Biochemist: The target is a lipocalin-like domain-containing protein from a Myxococcales bacterium.

Target sequence: MRIVSILFAFTLLTACASEHESLQGTWSTNFDTEETITEDAWGANTIDQWDASTNTVIVRTPDDAEWSPGTYSKIIYTDPVEESFYYCIAAFGKETAEAALNEEVSVDDSDPDNAGCGDFAWTKMTLK

Starting minibinder sequence: QKVTLEEIRDLIEIIAKREPKAAKHFEKELEEILEDGIGIQRQLRKLKVQLMGFIIMMMPEKPQ

Computed backbone of the complex, before any changes:
């Protein structure tokens, strides 16, 4: 029993790491743009941390950006279904990763085409 | 706080310089808000947050 539990826990940890890996790729958005997720980047922002257990990502905006340079944003994403997922920028423009992570945000993924990212719709990502 | 049409159009123009297809989607959303005519200020505030989030995620580079 305990050996099986240890193997199951190890498999779960690998599955969490593979969620970042499984979302890597080039996606079309509901704005007719492309966004590419890699090991190190989400679009034009660098990935500071990825917590697959809470579907939360912290990104950092480049220092030479016109808007919110060098600041941190929190992304909350839904698990992918049929090569699509949604994300919500739950916090943006924070001076530190800790500030972005600690931002308390109410999100609701029950109707992401229309609502639940604060008072607005989520961004839809469809695998190209 | 009140959101003006000028503010919304300025943000959309920023997007249009780099992502003209996305700007067309936001222009259509603005048109739909104005045609609907109900809760315009609430809908404009929602659109402004979407535009700012889009700019931060998709367009962080400074324009030349």
């Amino acid at each position: 029993m305990r050996i099986v539990s240890i193997l199951f826990a190890f498999t779960l940890l690998t599955a969490c790491a593979s969620e970042h890996e499984s979302l890597q790729g080039t996606w079309s958005t509901n704005f007719d743009t492309e966004e590419t997720i890699t090991e190190d980047a989400w679009g034009a922002n660098t990935i500071d941390q990825w917590d697959a257990s809470t579907n939360t990502v912290i990104v950092r905006t480049p220092d030479d950006a016109e808007w919110s340079p060098g600041t941190y944003s929190k992304i909350i994403y839904t698990d992918p279904v049929e090569e699509s997922f949604y994300y919500c920028i739950a916090a943006f423009g924070k001076e530190t990763a800790e500030a972005a992570l600690n931002e308390e945000v109410s999100v609701d993924d029950s109707d992401p085409d229309n609502a639940g990212c604060g008072d607005f719709a989520w961004t839809k990502m469809t695998l190209k | 706080q009140k959101v003006t049409l000028e503010e919304i159009r300025d943000l959309i123009e920023i997007i249009a310089k780099r992502e003209p297809k996305a700007a067309k989607h936001f222009e259509k959303e603005l048109e739909e808000i104005l045609e609907d005519g109900i809760g315009i200020q609430r809908q404009l505030r929602k659109l402004k947050v979407q535009l700012m989030g889009f700019i931060i995620m998709m367009m962080p580079e400074k324009p030349q």

The structures and binding outcomes here are all computed rather than measured.

What would you expect the binder mutations F54->L, K62->F and P63->F to do to binding strength?

Structural biologist: Probably weaken it. They remove an aromatic ring from helix 3 and add two to the tail that follows. Neither this variant nor the starting design, our reference, can be placed reliably on the target, so contacts offer no explanation.

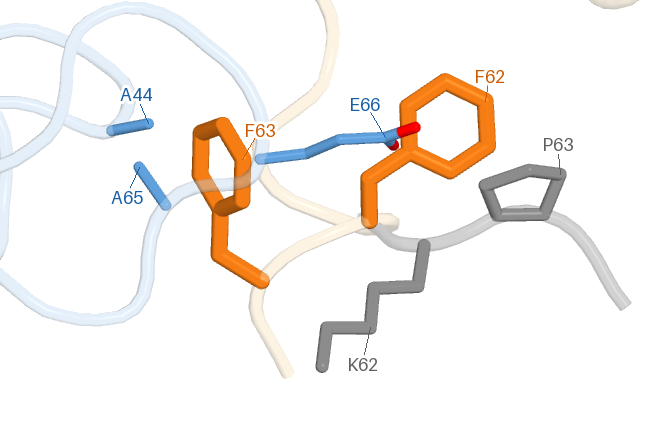
K62->F and P63->F near target A44, A65 and E66, with the old binder laid onto the new pose; old side chains are gray, new ones orange and target residues blue. The close-ups each come from a single predicted structure, whose polar contacts are dashed; the text follows the consensus of the predictions, so the two can differ.

Biochemist: Does binding survive M57->E, E61->D and K62->E intact?

Structural biologist: No, it is predicted to weaken. The end of helix 3 and the tail become more negative, which may suit this acidic target poorly, though the binding position remains uncertain.

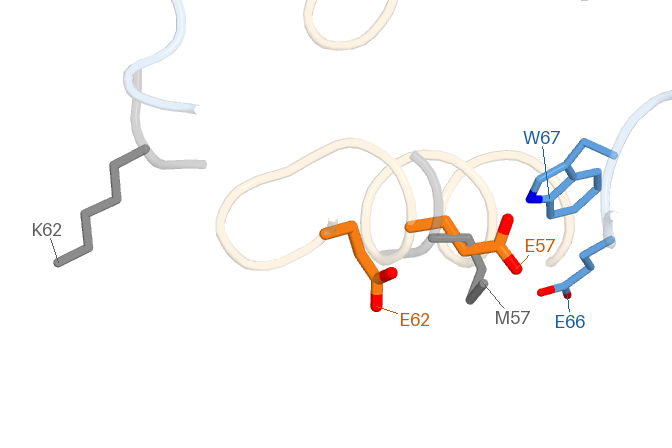
M57->E and K62->E near target E66 and W67, with the old binder laid onto the new pose.

Biochemist: Can you tell me whether P60->I damages the interface?

Structural biologist: No, predicted binding holds about level. The tail's new isoleucine rests against target A44 and P62, whereas the proline had no dependable placement. Those contacts bring no clear advantage, so the reference stays.

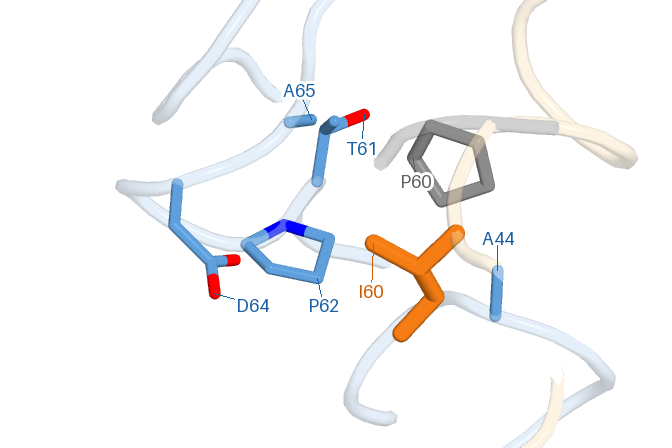
P60->I beside target A44, P62 and A65.

Biochemist: Would swapping the reference for the variant with E19->D and I56->T improve our hit?

Structural biologist: No, it is a predicted setback. An acidic loop residue shortens and helix 3 loses some hydrophobic surface. Neither design docks convincingly, leaving the cause open.

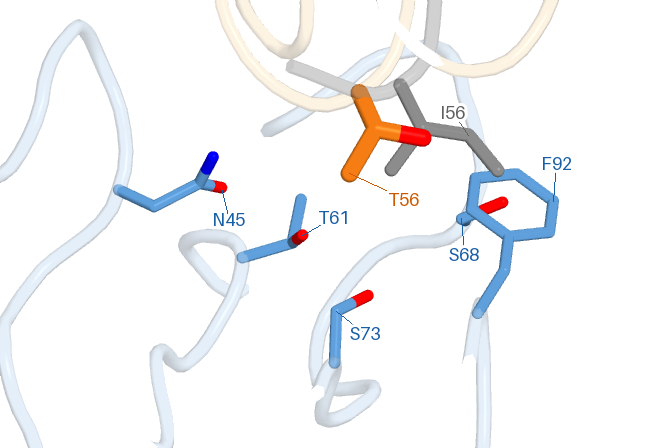
I56->T among target N45, S68 and F92.

Biochemist: What is the expected outcome of R18->K and K21->R relative to the reference?

Structural biologist: Likely comparable, so neither is kept. Both mutations preserve positive charge, in helices 1 and 2 respectively, and the binder still has no well-defined position.

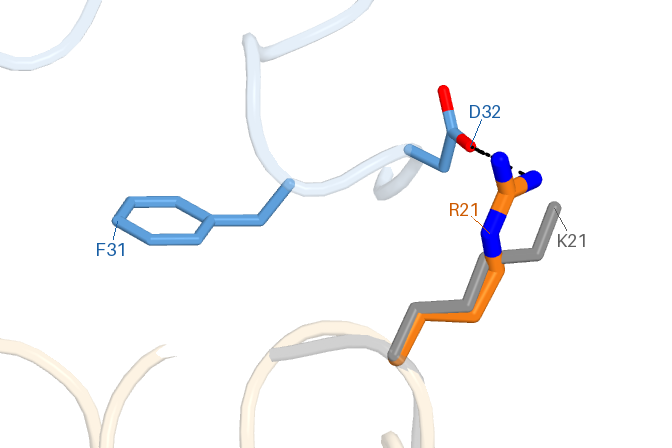
K21->R near target F31 and D32, with the old binder laid onto the new pose.

Biochemist: What would you expect E19->D, M57->R and E61->D to do to binding?

Structural biologist: Probably weaken it. Two acidic loop residues shorten, and a hydrophobic residue in helix 3 becomes positive. Either charge at binder position 57 now accompanies a setback, but other mutations and uncertain docking obscure its part.

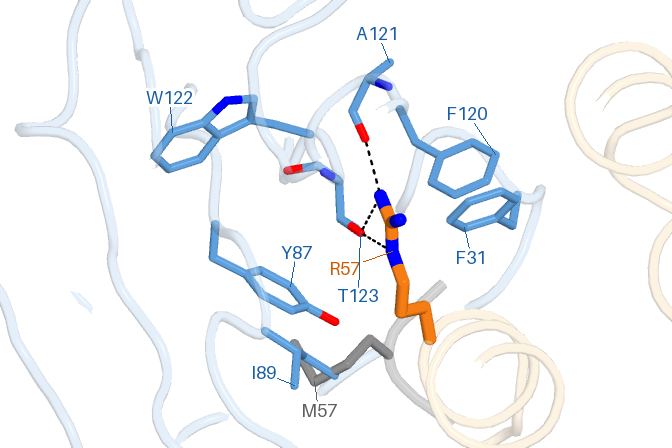
M57->R near target Y87, I89 and F120, with the old binder laid onto the new pose.

Biochemist: Does binding survive F26->D intact?

Structural biologist: No, modelled binding weakens. There are no trustworthy contacts to compare, but replacing a large hydrophobic ring with a short, charged side chain could destabilize helix 2 or its packing.

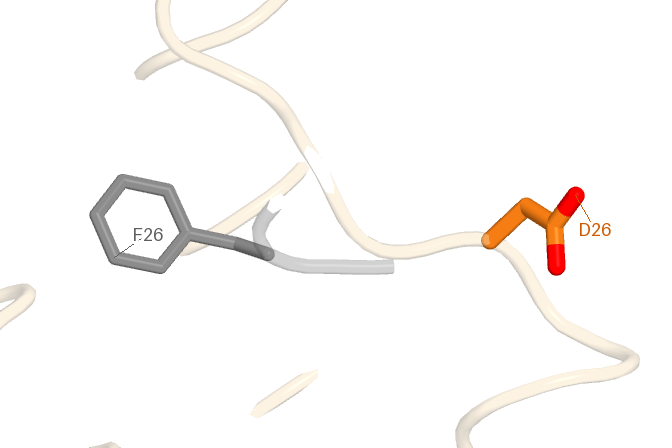
F26->D with the old binder laid onto the new pose and no target residue close enough to draw.

Biochemist: Does P60->A damage the interface?

Structural biologist: No, it is predicted to benefit binding, and this variant becomes the reference. The binder now has a defined position, with its tail alanine just grazing target A44, A65 and E66. Such light contact hardly explains the gain. Since isoleucine gives no benefit here, removing proline's constraint may help only when the replacement is small.

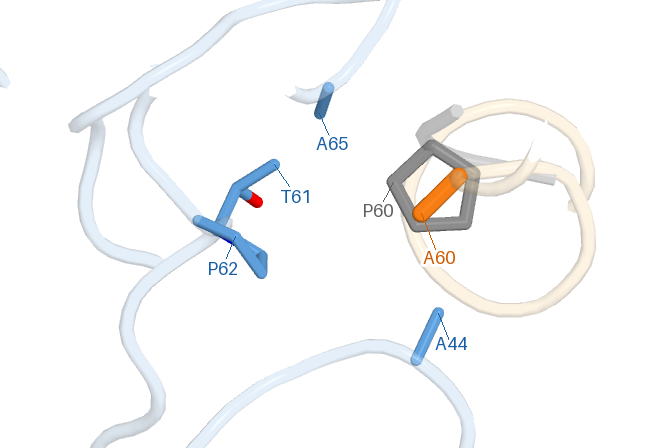
P60->A beside target A44, P62 and A65.

Biochemist: Would adding I14->L and F54->Y improve our hit?

Structural biologist: No, the prediction is a setback. In the reference, binder I14 in helix 1 meets target W67, and binder F54 in helix 3 meets target F31 and T33. The variant loses its reliable placement. Altered branching or the added hydroxyl might disturb these snug contacts.

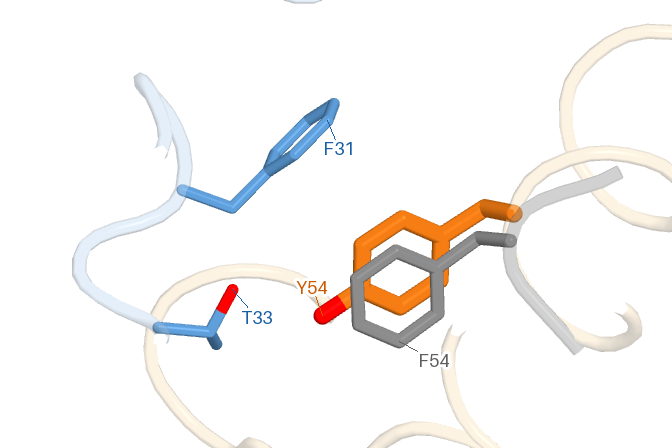
F54->Y beside target F31 and T33.

Biochemist: How should F26->M with R45->A compare with the reference?

Structural biologist: Binding is expected to be impaired. Binder F26 lies against target F31, while binder R45 in helix 3 has no consistent partner on the target. The variant's docking becomes uncertain, perhaps because methionine cannot reproduce the aromatic pairing, though neither mutation is tested alone.

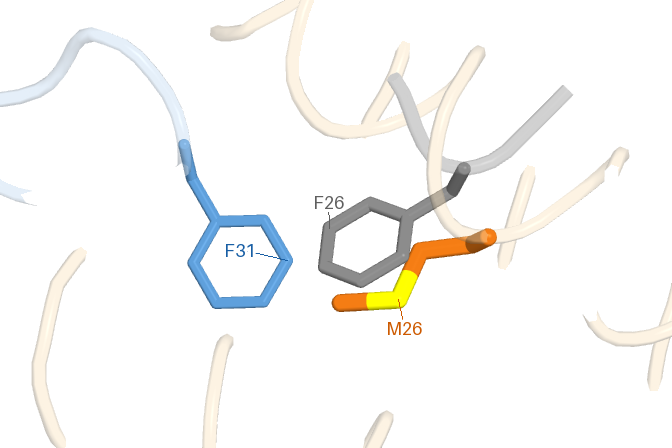
F26->M beside target F31.

Biochemist: What would you expect from F54->H, I55->L and M58->L?

Structural biologist: Probably weaker binding. Along helix 3, the more polar histidine keeps target F31 but loses T33, binder L55 still meets target W67, and binder L58 gives up methionine's contact with target E35. Binder L11 gains target W67 and binder Q50 shifts from target A121 to F120, apparently without compensating.

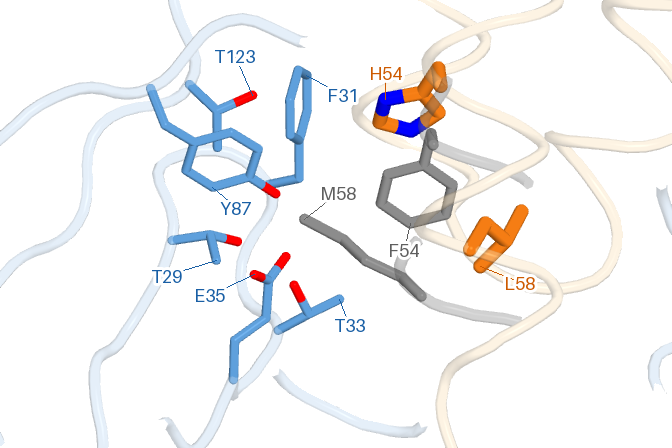
F54->H and M58->L near target F31, T33 and E35.

Biochemist: Does binding survive F26->N, I56->R and M57->K intact?

Structural biologist: No, predicted binding weakens greatly. In the reference, binder F26 meets target F31. Binder I56 touches target S68 and F92 and hydrogen-bonds through its backbone to target N45, while binder M57 nestles among target W42, I75 and I89. Polar or charged replacements plausibly suit these largely greasy surfaces badly, and no convincing complex remains.

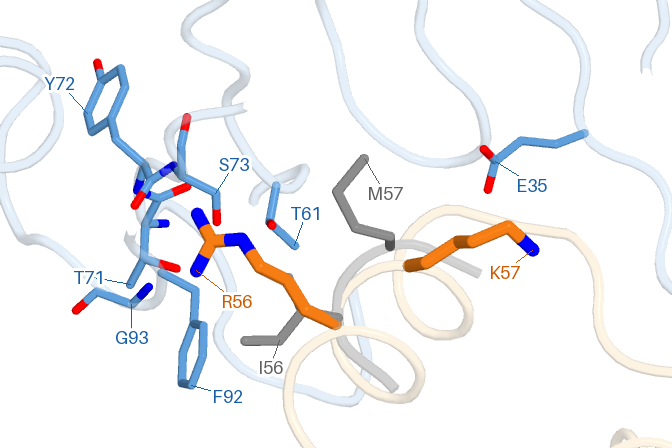
M57->K and I56->R near target E35, S73 and F92, with the variant laid onto the earlier pose.

Biochemist: Can you tell me whether M57->F and M58->K damage the interface?

Structural biologist: No, they bring a large predicted benefit, and both enter the reference. At the end of helix 3, binder F57 keeps methionine's contacts with target W42, I75 and I89, adds N45, V59 and Y87, and makes a backbone hydrogen bond to N45. The ring seems to fill this pocket better.

Where binder M58 simply leans on target E35, lysine forms a salt bridge. It also hydrogen-bonds to target Y87 and T123 and touches F31 and T123. Elsewhere, binder Q50 gains target F120, binder F54 loses target T33, and binder I56 loses its bond to target N45. Either mutation, or both, could drive the gain.

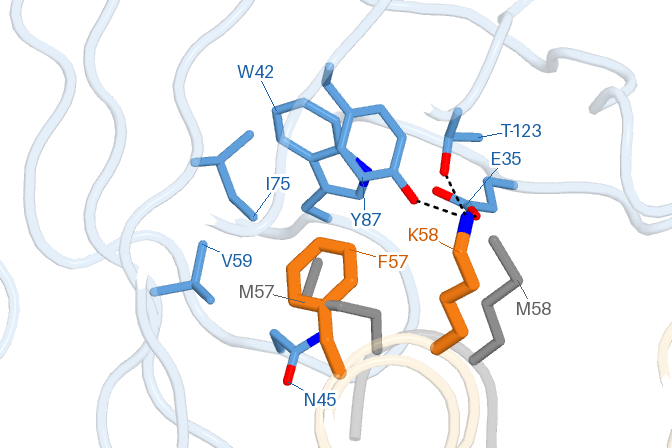
M57->F and M58->K among target E35, W42, N45, I75 and Y87.

Biochemist: Would switching to the variant with E29->M, G39->N and E61->K improve our hit?

Structural biologist: Yes, it is a predicted improvement and becomes the reference. In helix 2, binder E29 has no lasting target contact, whereas methionine reaches target F120, as binder I33 now does. Binder R18 also gains a salt bridge to target E66. In the binder's loops, position 39 stays unengaged and position 61 still only brushes target A44. Covering target F120 with hydrophobic side chains is a plausible, though unisolated, cause.

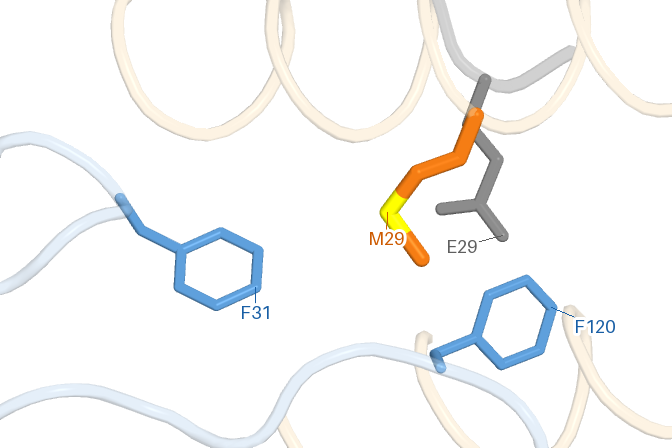
E29->M near target F31 and F120.

Biochemist: What is the expected outcome of A22->L?

Structural biologist: Likely severely impaired relative to the reference. Binder A22 in helix 2 shares a backbone-to-backbone hydrogen bond with target F31. Leucine touches that residue but loses the bond. Binder F26 also loses target F31, and binder M29 and I33 lose target F120. The extra bulk may push helix 2 away, outweighing new helix 3 contacts with target I89, D119 and F120.

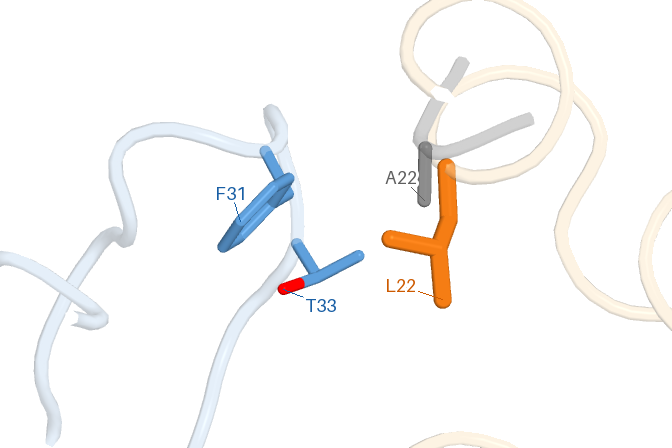
A22->L beside target F31 and T33.

Biochemist: What would you expect I33->W to do to binding, if anything?

Structural biologist: Probably weaken it. Both side chains reach target F120 from helix 2. With tryptophan, binder K46 also touches that ring, but binder R42 loses its salt bridge to target D119. The larger residue may disturb the neighbouring charge pairing.

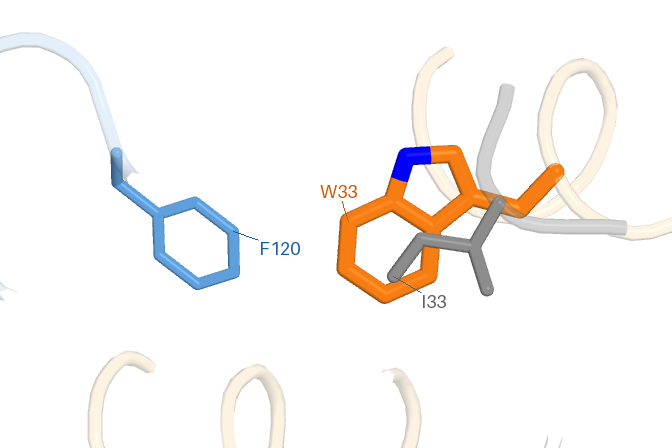
I33->W beside target F120.

Biochemist: Does binding survive F26->I, K46->Q and I55->F intact?

Structural biologist: No, it is predicted to weaken sharply. Binder positions 26 and 55 still meet target F31 and W67, respectively. In helix 3, neutral Q46 touches target D119 and F120 but lacks lysine's salt bridge to D119. Binder F57 also loses target N45 and Y87. Despite some gains elsewhere, the lost charge pair and poorer pocket fit may both matter.

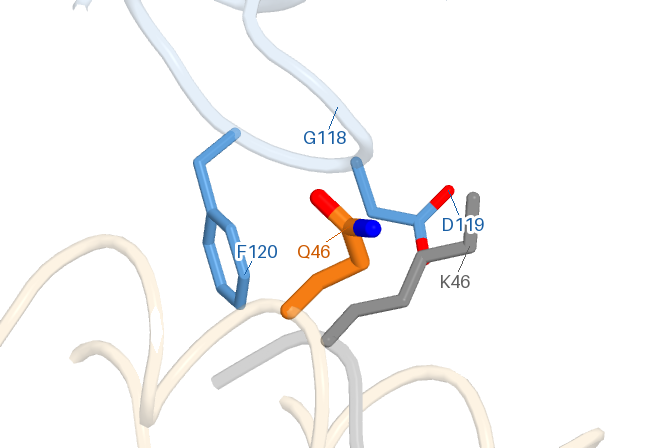
K46->Q near target G118, D119 and F120.

Biochemist: Do R18->E, H25->N and I55->L damage the interface?

Structural biologist: Yes, predicted binding suffers badly. Reversing the charge at position 18 in binder helix 1 removes the salt bridge to target E66 and may introduce repulsion. In helix 2, binder H25 lies against target F31 and hydrogen-bonds to target D32, whereas asparagine only skims target N30. Binder L55 keeps target W67, but binder A22 loses its backbone bond and binder I33 loses target F120. The damage cannot be assigned to one mutation.

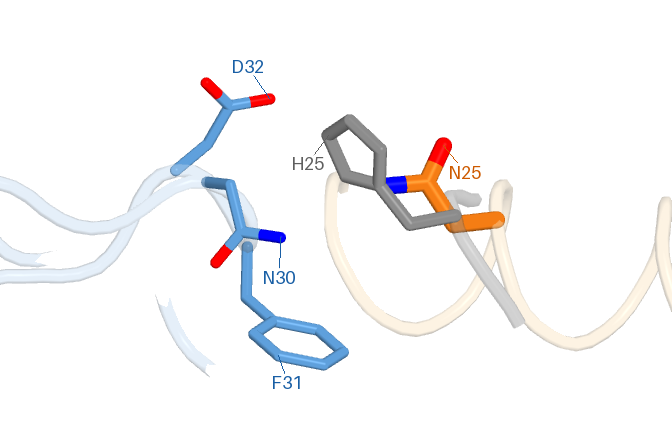
H25->N near target N30, F31 and D32.

Biochemist: Which design comes out best overall?

Structural biologist: The one carrying E29->M, G39->N, M57->F, M58->K, P60->A and E61->K. It has a confidently modelled interface and is predicted to bind far better than the start.

Final sequence: QKVTLEEIRDLIEIIAKREPKAAKHFEKMLEEILEDGINIQRQLRKLKVQLMGFIIFKMAKKPQ

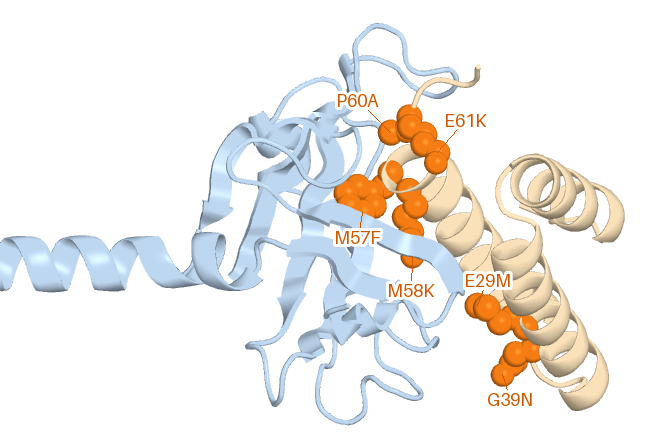
The final complex, with the target pale blue, the binder pale orange and side chains that differ from the start as orange spheres.

Biochemist: What does this target want from a binder?

Structural biologist: The predictions favor a hydrophobic centre with positive charges around it. On helix 3, they favor phenylalanine at binder position 57, in the pocket lined by target W42, V59, I75, Y87 and I89, together with lysine at 58 facing target E35.

Hydrophobic side chains cover the target's other rings: binder F26 and F54 on target F31, binder M29, I33 and L47 on target F120, binder I14 and I55 on target W67, and binder V49, M52 and I56 on target F92. Around them, binder R18 pairs with target E66, binder R42 and K46 with target D119, and binder K62 with target D64, while binder H25 hydrogen-bonds to target D32. Small alanine is favored at binder position 22, where the backbones meet, and at 60 in the tail.

The predictions argue against extra bulk at binder positions 22 and 33 and against replacing binder F26. Less certainly, because the mutations come in groups, they disfavor adding charge at binder positions 56 and 57 or losing the positive charges at 18 and 46.